Side-chain changes in a minibinder against a bacterial mRNA interferase

The site on this bacterial mRNA interferase posed a problem of mixed chemistry. Aliphatic and aromatic side chains on its helices, strands and loops lay among amides, charged groups and exposed backbone, so a binder had to cover greasy surface while accommodating its polar neighbours. All structures and binding effects described here came from computation rather than measurement.

Target sequence: MRTSIKQGDIYTSDLGTMEGHEQRGFRPVLIMQNNILNIHLNTIIIAPLTSNLSTKDALTTYFLPKTSHQLQKDSVILLHQIRGIDKTRLRKKIARIGDKEFAHIRKQLSLIFWNI

Starting sequence of the 93-residue helical binder: SHLKKARKLAEKIEKLLDEGGVSKPLVEMAEHALTALFVAVMQPKPSQEDIDQVAAMRAVVKKIEPKSDKDKEVAKLIKELADEIIEVMKEKS

Computed backbone of the complex, before any changes:
Amino acid sequence: MRTSIKQGDIYTSDLGTMEGHEQRGFRPVLIMQNNILNIHLNTIIIAPLTSNLSTKDALTTYFLPKTSHQLQKDSVILLHQIRGIDKTRLRKKIARIGDKEFAHIRKQLSLIFWNI
Amino acid sequence: SHLKKARKLAEKIEKLLDEGGVSKPLVEMAEHALTALFVAVMQPKPSQEDIDQVAAMRAVVKKIEPKSDKDKEVAKLIKELADEIIEVMKEKS
Repeated sequence: MRTSIKQGDIYTSDLGTMEGHEQRGFRPVLIMQNNILNIHLNTIIIAPLTSNLSTKDALTTYFLPKTSHQLQKDSVILLHQIRGIDKTRLRKKIARIGDKEFAHIRKQLSLIFWNI
Repeated sequence: SHLKKARKLAEKIEKLLDEGGVSKPLVEMAEHALTALFVAVMQPKPSQEDIDQVAAMRAVVKKIEPKSDKDKEVAKLIKELADEIIEVMKEKS
């Protein structure tokens, strides 16, 4: 297992069956959890991605163009669906976002939090 | 309420982070604590695993050597926030 899971990595994952309007099935996820905890915990906080661009929302989502992030498709991060998952659901690292863009994503998460 | 206390602690932590001077490990742990509060608010039924994760984060913070008085203050606030997040999660479970 060559698995140094890093904050800002994008992994494919098996999110399985989920209730309601949450994303389910095999999905790319952004690793939100810091690298100290990525080593120490069995669970990891993630935000799912979708290529369904109709999900874009000025407050709750963050757009990732494929050309900037080595993705197969333009994608949207669903920040309101952030949650913890077991590490065993992660499959393959497929991309990584840079630290500067991750900071923008964290700022967006803070905006959601303080408006709810 | 635990949520009101947690939000107030989150505000204090954000202010200290904005001022600068907090060591990188504690910045990262503070950001995690704020994210964990977001998860606690957004998840309708947090699990025991969610609670255990927050407790484990708290334990990691205790082991980080502070490098300044500001580090000490942030570490204290993170641990207090973790305690409030756990209580929020327990109320929902």

Each candidate was made from the current lead, initially the starting design, and compared with it. Changes always refer to binder residues.

M29K/F38L was predicted to render the binder far less potent at binding than the starting design. On binder helix 2, M29 had rested against target I36 and L37, and F38 against target I82, L109, I112 and F113. The candidate could not be placed reliably on the target. A charge on the first greasy patch or a smaller side chain in the second could have been responsible.

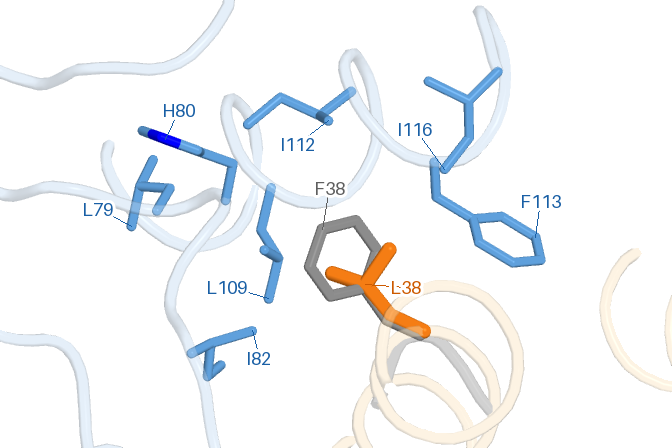
F38L beside target I82, L109, I112 and F113, with the old side chain in gray, the new one in orange and target residues in blue. Throughout, dashed lines are the polar contacts of just the one model drawn; the text counts only contacts that most of the models share.

Following F38I alone, predicted binding was greatly reduced. No dependable complex emerged once the ring facing target I82, L109, I112 and F113 was gone. Hydrophobicity was apparently not enough: isoleucine is shorter and branches near the backbone, so it probably filled this space poorly.

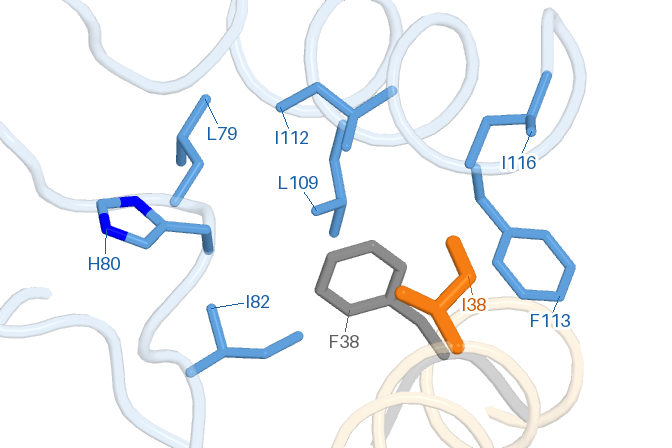
F38I with target I82, L109, I112 and F113.

Carrying E28Y/F38Y, the binder was improved in modelled binding and became the current lead. Binder Y28 kept the glutamate's packing and backbone hydrogen bond with target N34. Binder Y38 lay against target L109, S110 and F113, preserving an aromatic ring while adding a hydroxyl. Either tyrosine, or both, could have supplied the gain.

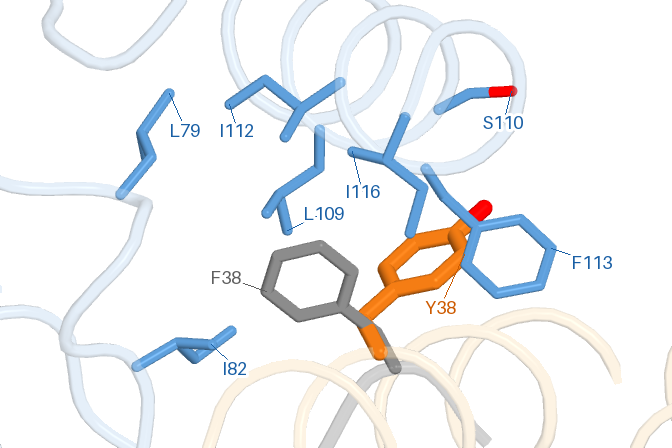
F38Y with target I82, L109, S110 and F113.

With A56G, the binder was expected to grip the target better, and the change was carried forward. On binder helix 3, A56 had packed against target L41, which the glycine only grazed, while binder E49 gained contact with target I85. Removing the methyl group may have let the helix settle more favorably, despite glycine's usual cost to helix stability.

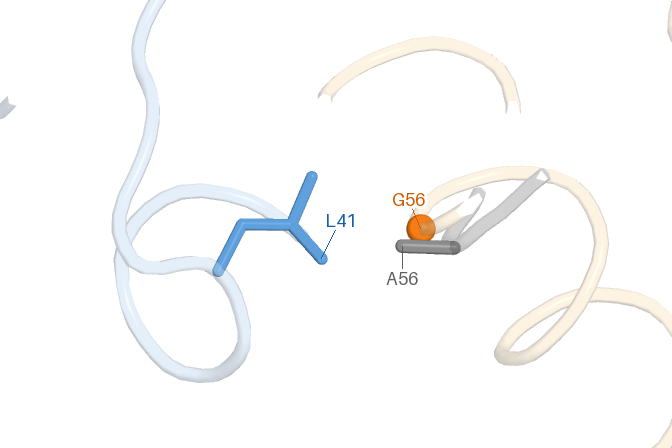
A56G beside target L41.

Predicted affinity for M29I/H32F was severely compromised. Binder I29 reached target L37 but not I36, whereas methionine had touched both. Binder F32 kept the histidine's neighbours, target Q33, L37 and I45, but lacked its polar nitrogens. New contacts appeared elsewhere, including binder Y28 with target I36 and a hydrogen bond from binder Q53 to target T43, so the contacts did not readily explain so large a loss.

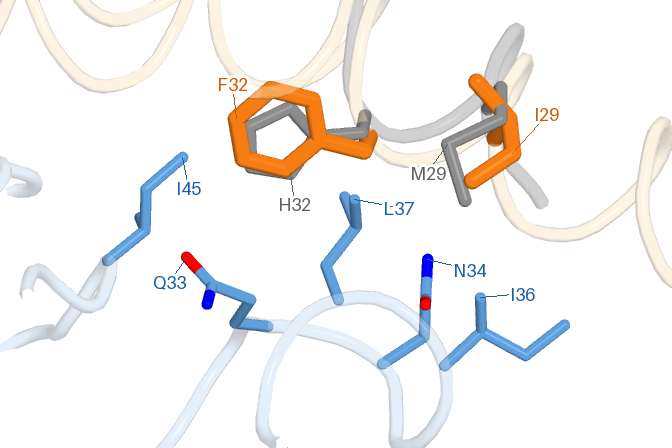
M29I/H32F with target Q33, I36, L37 and I45.

When E31Q/P44K was computed against the current lead, the outcome was essentially flat, and the pair was not kept. Binder Q31 still leaned on target R106 but lost the glutamate's salt bridge. Binder position 44, in a loop, made no lasting target contact as either residue. The salt bridge therefore seemed dispensable, at least in this pairing.

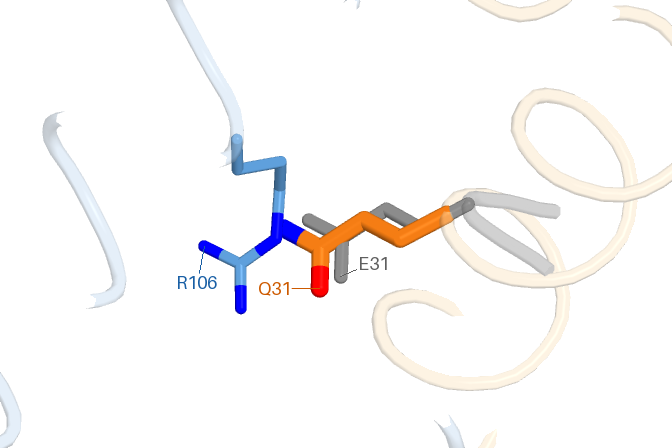
E31Q beside target R106.

E14Q/V60E was predicted to make the binder much less potent at binding. On binder helix 1, E14 had packed against target W114 and hydrogen-bonded to it, while V60 on binder helix 3 had covered target L37. The candidate had no trustworthy bound structure. A carboxylate against leucine was a plausible cost, though it was not tested separately.

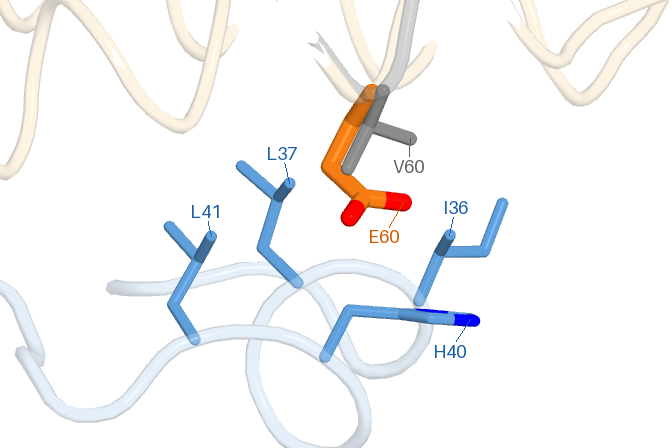
V60E with target I36, L37, H40 and L41.

Following Y38E/Q53E, computed binding fell sharply, and the binder's placement became uncertain. In the current lead, binder Y38 sat among target I82, L109, I112, F113 and I116, and binder Q53 lay on target I45. Both changes directed negative charge at hydrophobic surface, where stripping water from a carboxylate would probably go unrewarded.

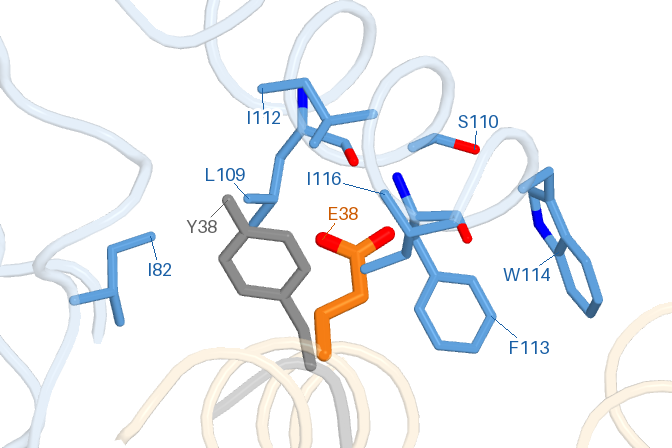
Y38E with target I82, L109, I112, F113 and I116.

Carrying H32E/Q43K, the binder was heavily impaired in predicted binding. Binder H32 had nestled against target Q33, L37 and I45, and the binder's loop residue Q43 had hydrogen-bonded to the backbone of target I82. With no reliable model of the new complex, the loss could only be tentatively ascribed to exchanging the ring for a charge, disturbing that bond, or both.

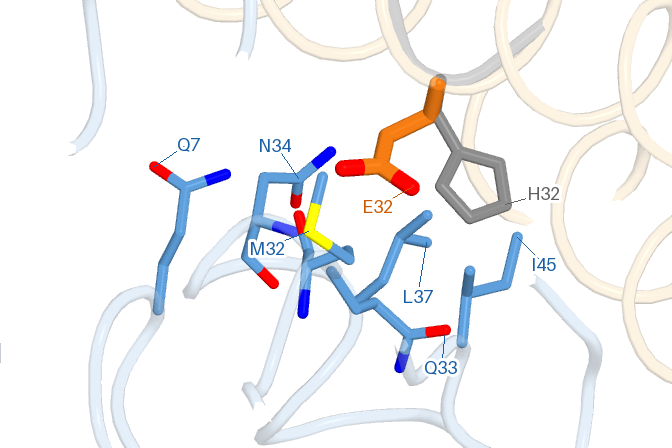
H32E with target Q33, L37 and I45.

With G56L/M57V, the modelled grip on the target was far worse, and no convincing binding arrangement was found. Binder G56 had skimmed target L41, and binder M57 had rested on target L37. Leucine may have crowded a spot where glycine had already outperformed alanine, and the short, branched valine may have lacked methionine's reach.

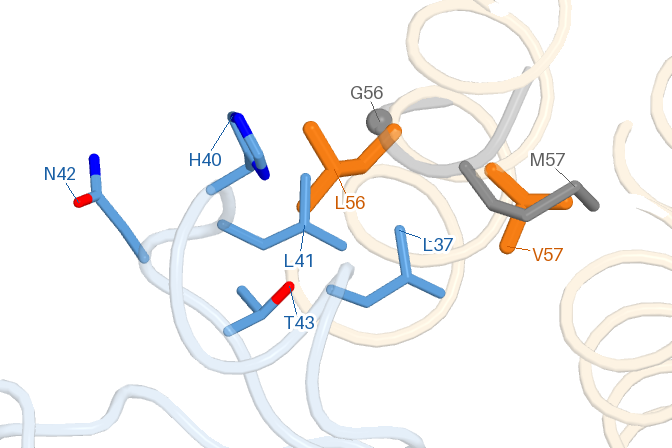
G56L/M57V with target L37, H40 and L41.

Expected affinity for E31L/Q53E was badly compromised. The pair replaced binder E31, the salt-bridge partner of target R106, and binder Q53, which lay on target I45. The new contacts could not be assigned with confidence. The salt bridge had been lost before without evident harm, and both candidates containing Q53E fared poorly, which cast suspicion on the charge at binder position 53 without isolating it.

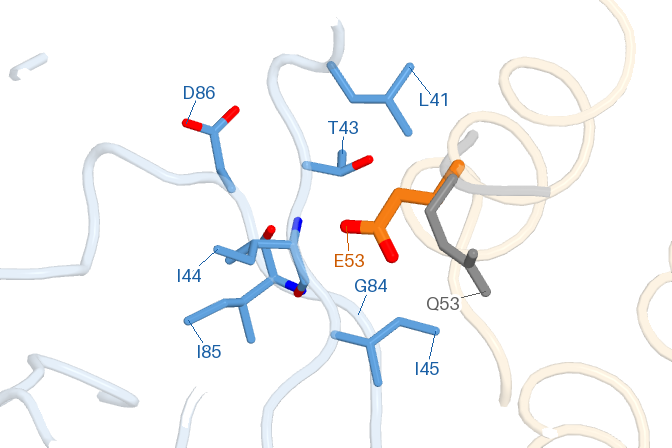
Q53E with target T43, I45, G84 and D86.

For D50Y against the current lead, the computed outcome was strongly negative. On binder helix 3, D50 had hydrogen-bonded to the backbone of target G84, whereas tyrosine merely packed against target I45 and G84. Elsewhere, binder R7 and V41 lost their hold on target I116, and binder M29 left target I36. New contacts from binder R7 to target W114 and binder Q53 to target L41 did not compensate. The aspartate's bond probably helped to position the wider interface.

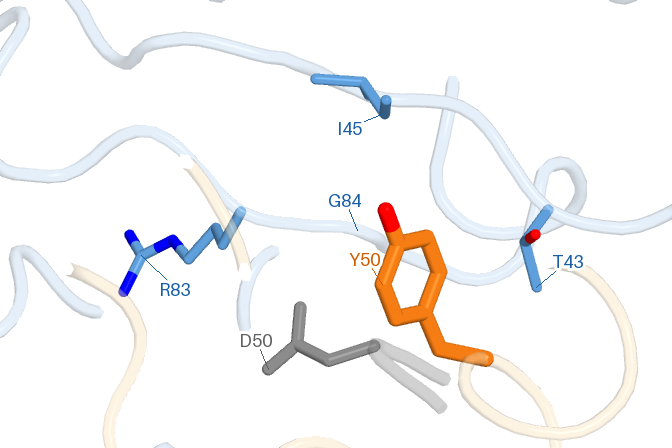
D50Y with target T43, I45, R83 and G84.

Following E14I/D52H, predicted binding was reduced. Binder I14 still touched target W114 but could not form the glutamate's hydrogen bond, and binder E31 lost its packing against target R106. Binder position 52 only brushed target T43 before and after. The contacts pointed more toward E14I, although D52H could have contributed.

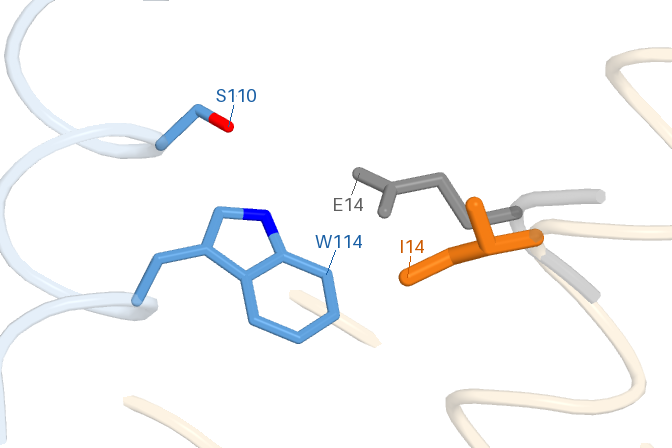
E14I beside target S110 and W114.

Carrying Y38L/V41F, the binder was about unchanged in modelled binding, and the current lead stayed. Binder L38 retained target I82, L109 and I112 but no longer reached F113 or I116. Binder F41 touched target I116, as valine had. Binder A10 gained contact with target F113, while binder M42 lost target I116. Leucine was thus tolerated here, in contrast to the M29K/F38L result. The added ring may have made up for lost bulk, or M29K may have caused much of the earlier loss.

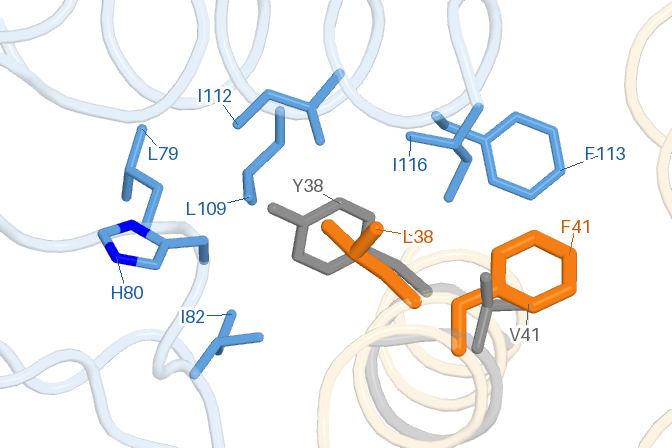
Y38L/V41F with target I82, L109, I112, F113 and I116.

With D52S, the binder was predicted to grip about as well as before, and the change was not adopted. Aspartate and serine both made only glancing contact with target T43, suggesting that this side chain contributed little to the interface.

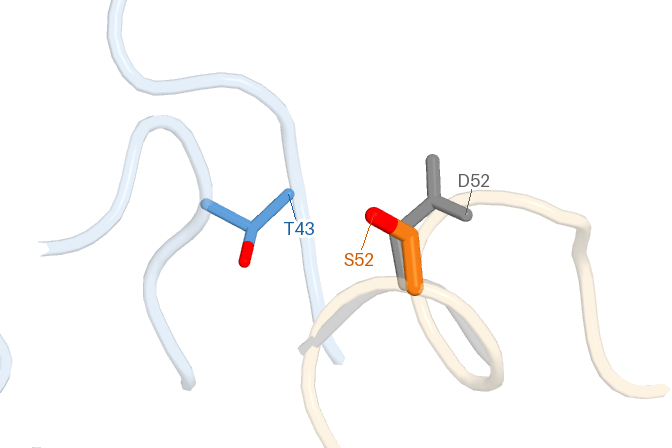
D52S beside target T43.

Predicted affinity for E14R/Q53N was improved, and both changes were kept. Binder R14 lay against target W114 without the former hydrogen bond. Binder N53 kept the contact with target I45, added packing against target T43, and hydrogen-bonded to target Q33 and T43. Binder L34 also gained target W114, while binder T35 and V41 lost target I45 and I116, respectively. The shorter amide may have matched its polar partners better, and arginine often sits well against tryptophan, but neither change was tested alone.

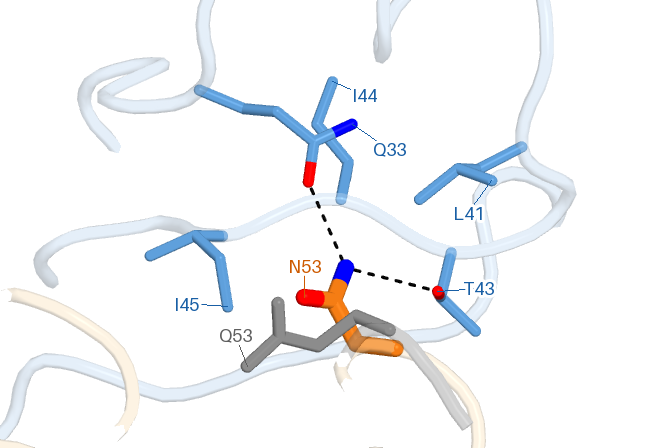
Q53N with target Q33, T43 and I45.

That candidate was the best overall. It carried E14R/E28Y/F38Y/Q53N/A56G, had a confidently modelled interface, and was predicted to bind far better than the starting design.

Final sequence: SHLKKARKLAEKIRKLLDEGGVSKPLVYMAEHALTALYVAVMQPKPSQEDIDNVAGMRAVVKKIEPKSDKDKEVAKLIKELADEIIEVMKEKS

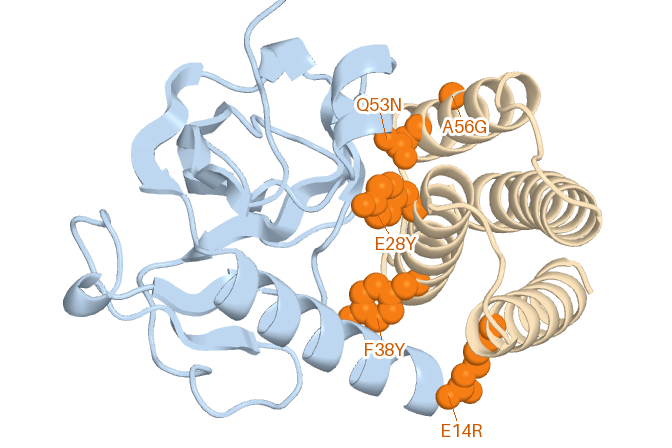
The whole final complex, with the target in pale blue, the binder in pale orange and the side chains that differ from the start as orange spheres.

Taken together, the predictions favored an aromatic side chain at binder position 38, facing target I82, L109, I112 and F113. In the final model, this tyrosine also hydrogen-bonded to the backbone of target L79. Leucine served there alongside binder F41, whereas isoleucine alone did poorly. Around target L37, they favored keeping binder M29, H32, M57 and V60, although each was changed only as part of a pair. Tyrosine at binder position 28 and arginine at 14 each belonged to a favorable pair, facing target N34 and W114, respectively.

On binder helix 3, the predictions favored small side chains: aspartate at 50 for the backbone of target G84, a neutral amide at 53 for target Q33 and T43, and glycine at 56 opposite target L41. Binder positions 44 and 52 and the salt bridge at 31 seemed to matter less. The things to avoid were bulk at binder position 50, probably bulk at 56, and, on the evidence of paired changes, new charges at binder positions 29, 32, 38, 53 and 60, where the target presented hydrophobic surface.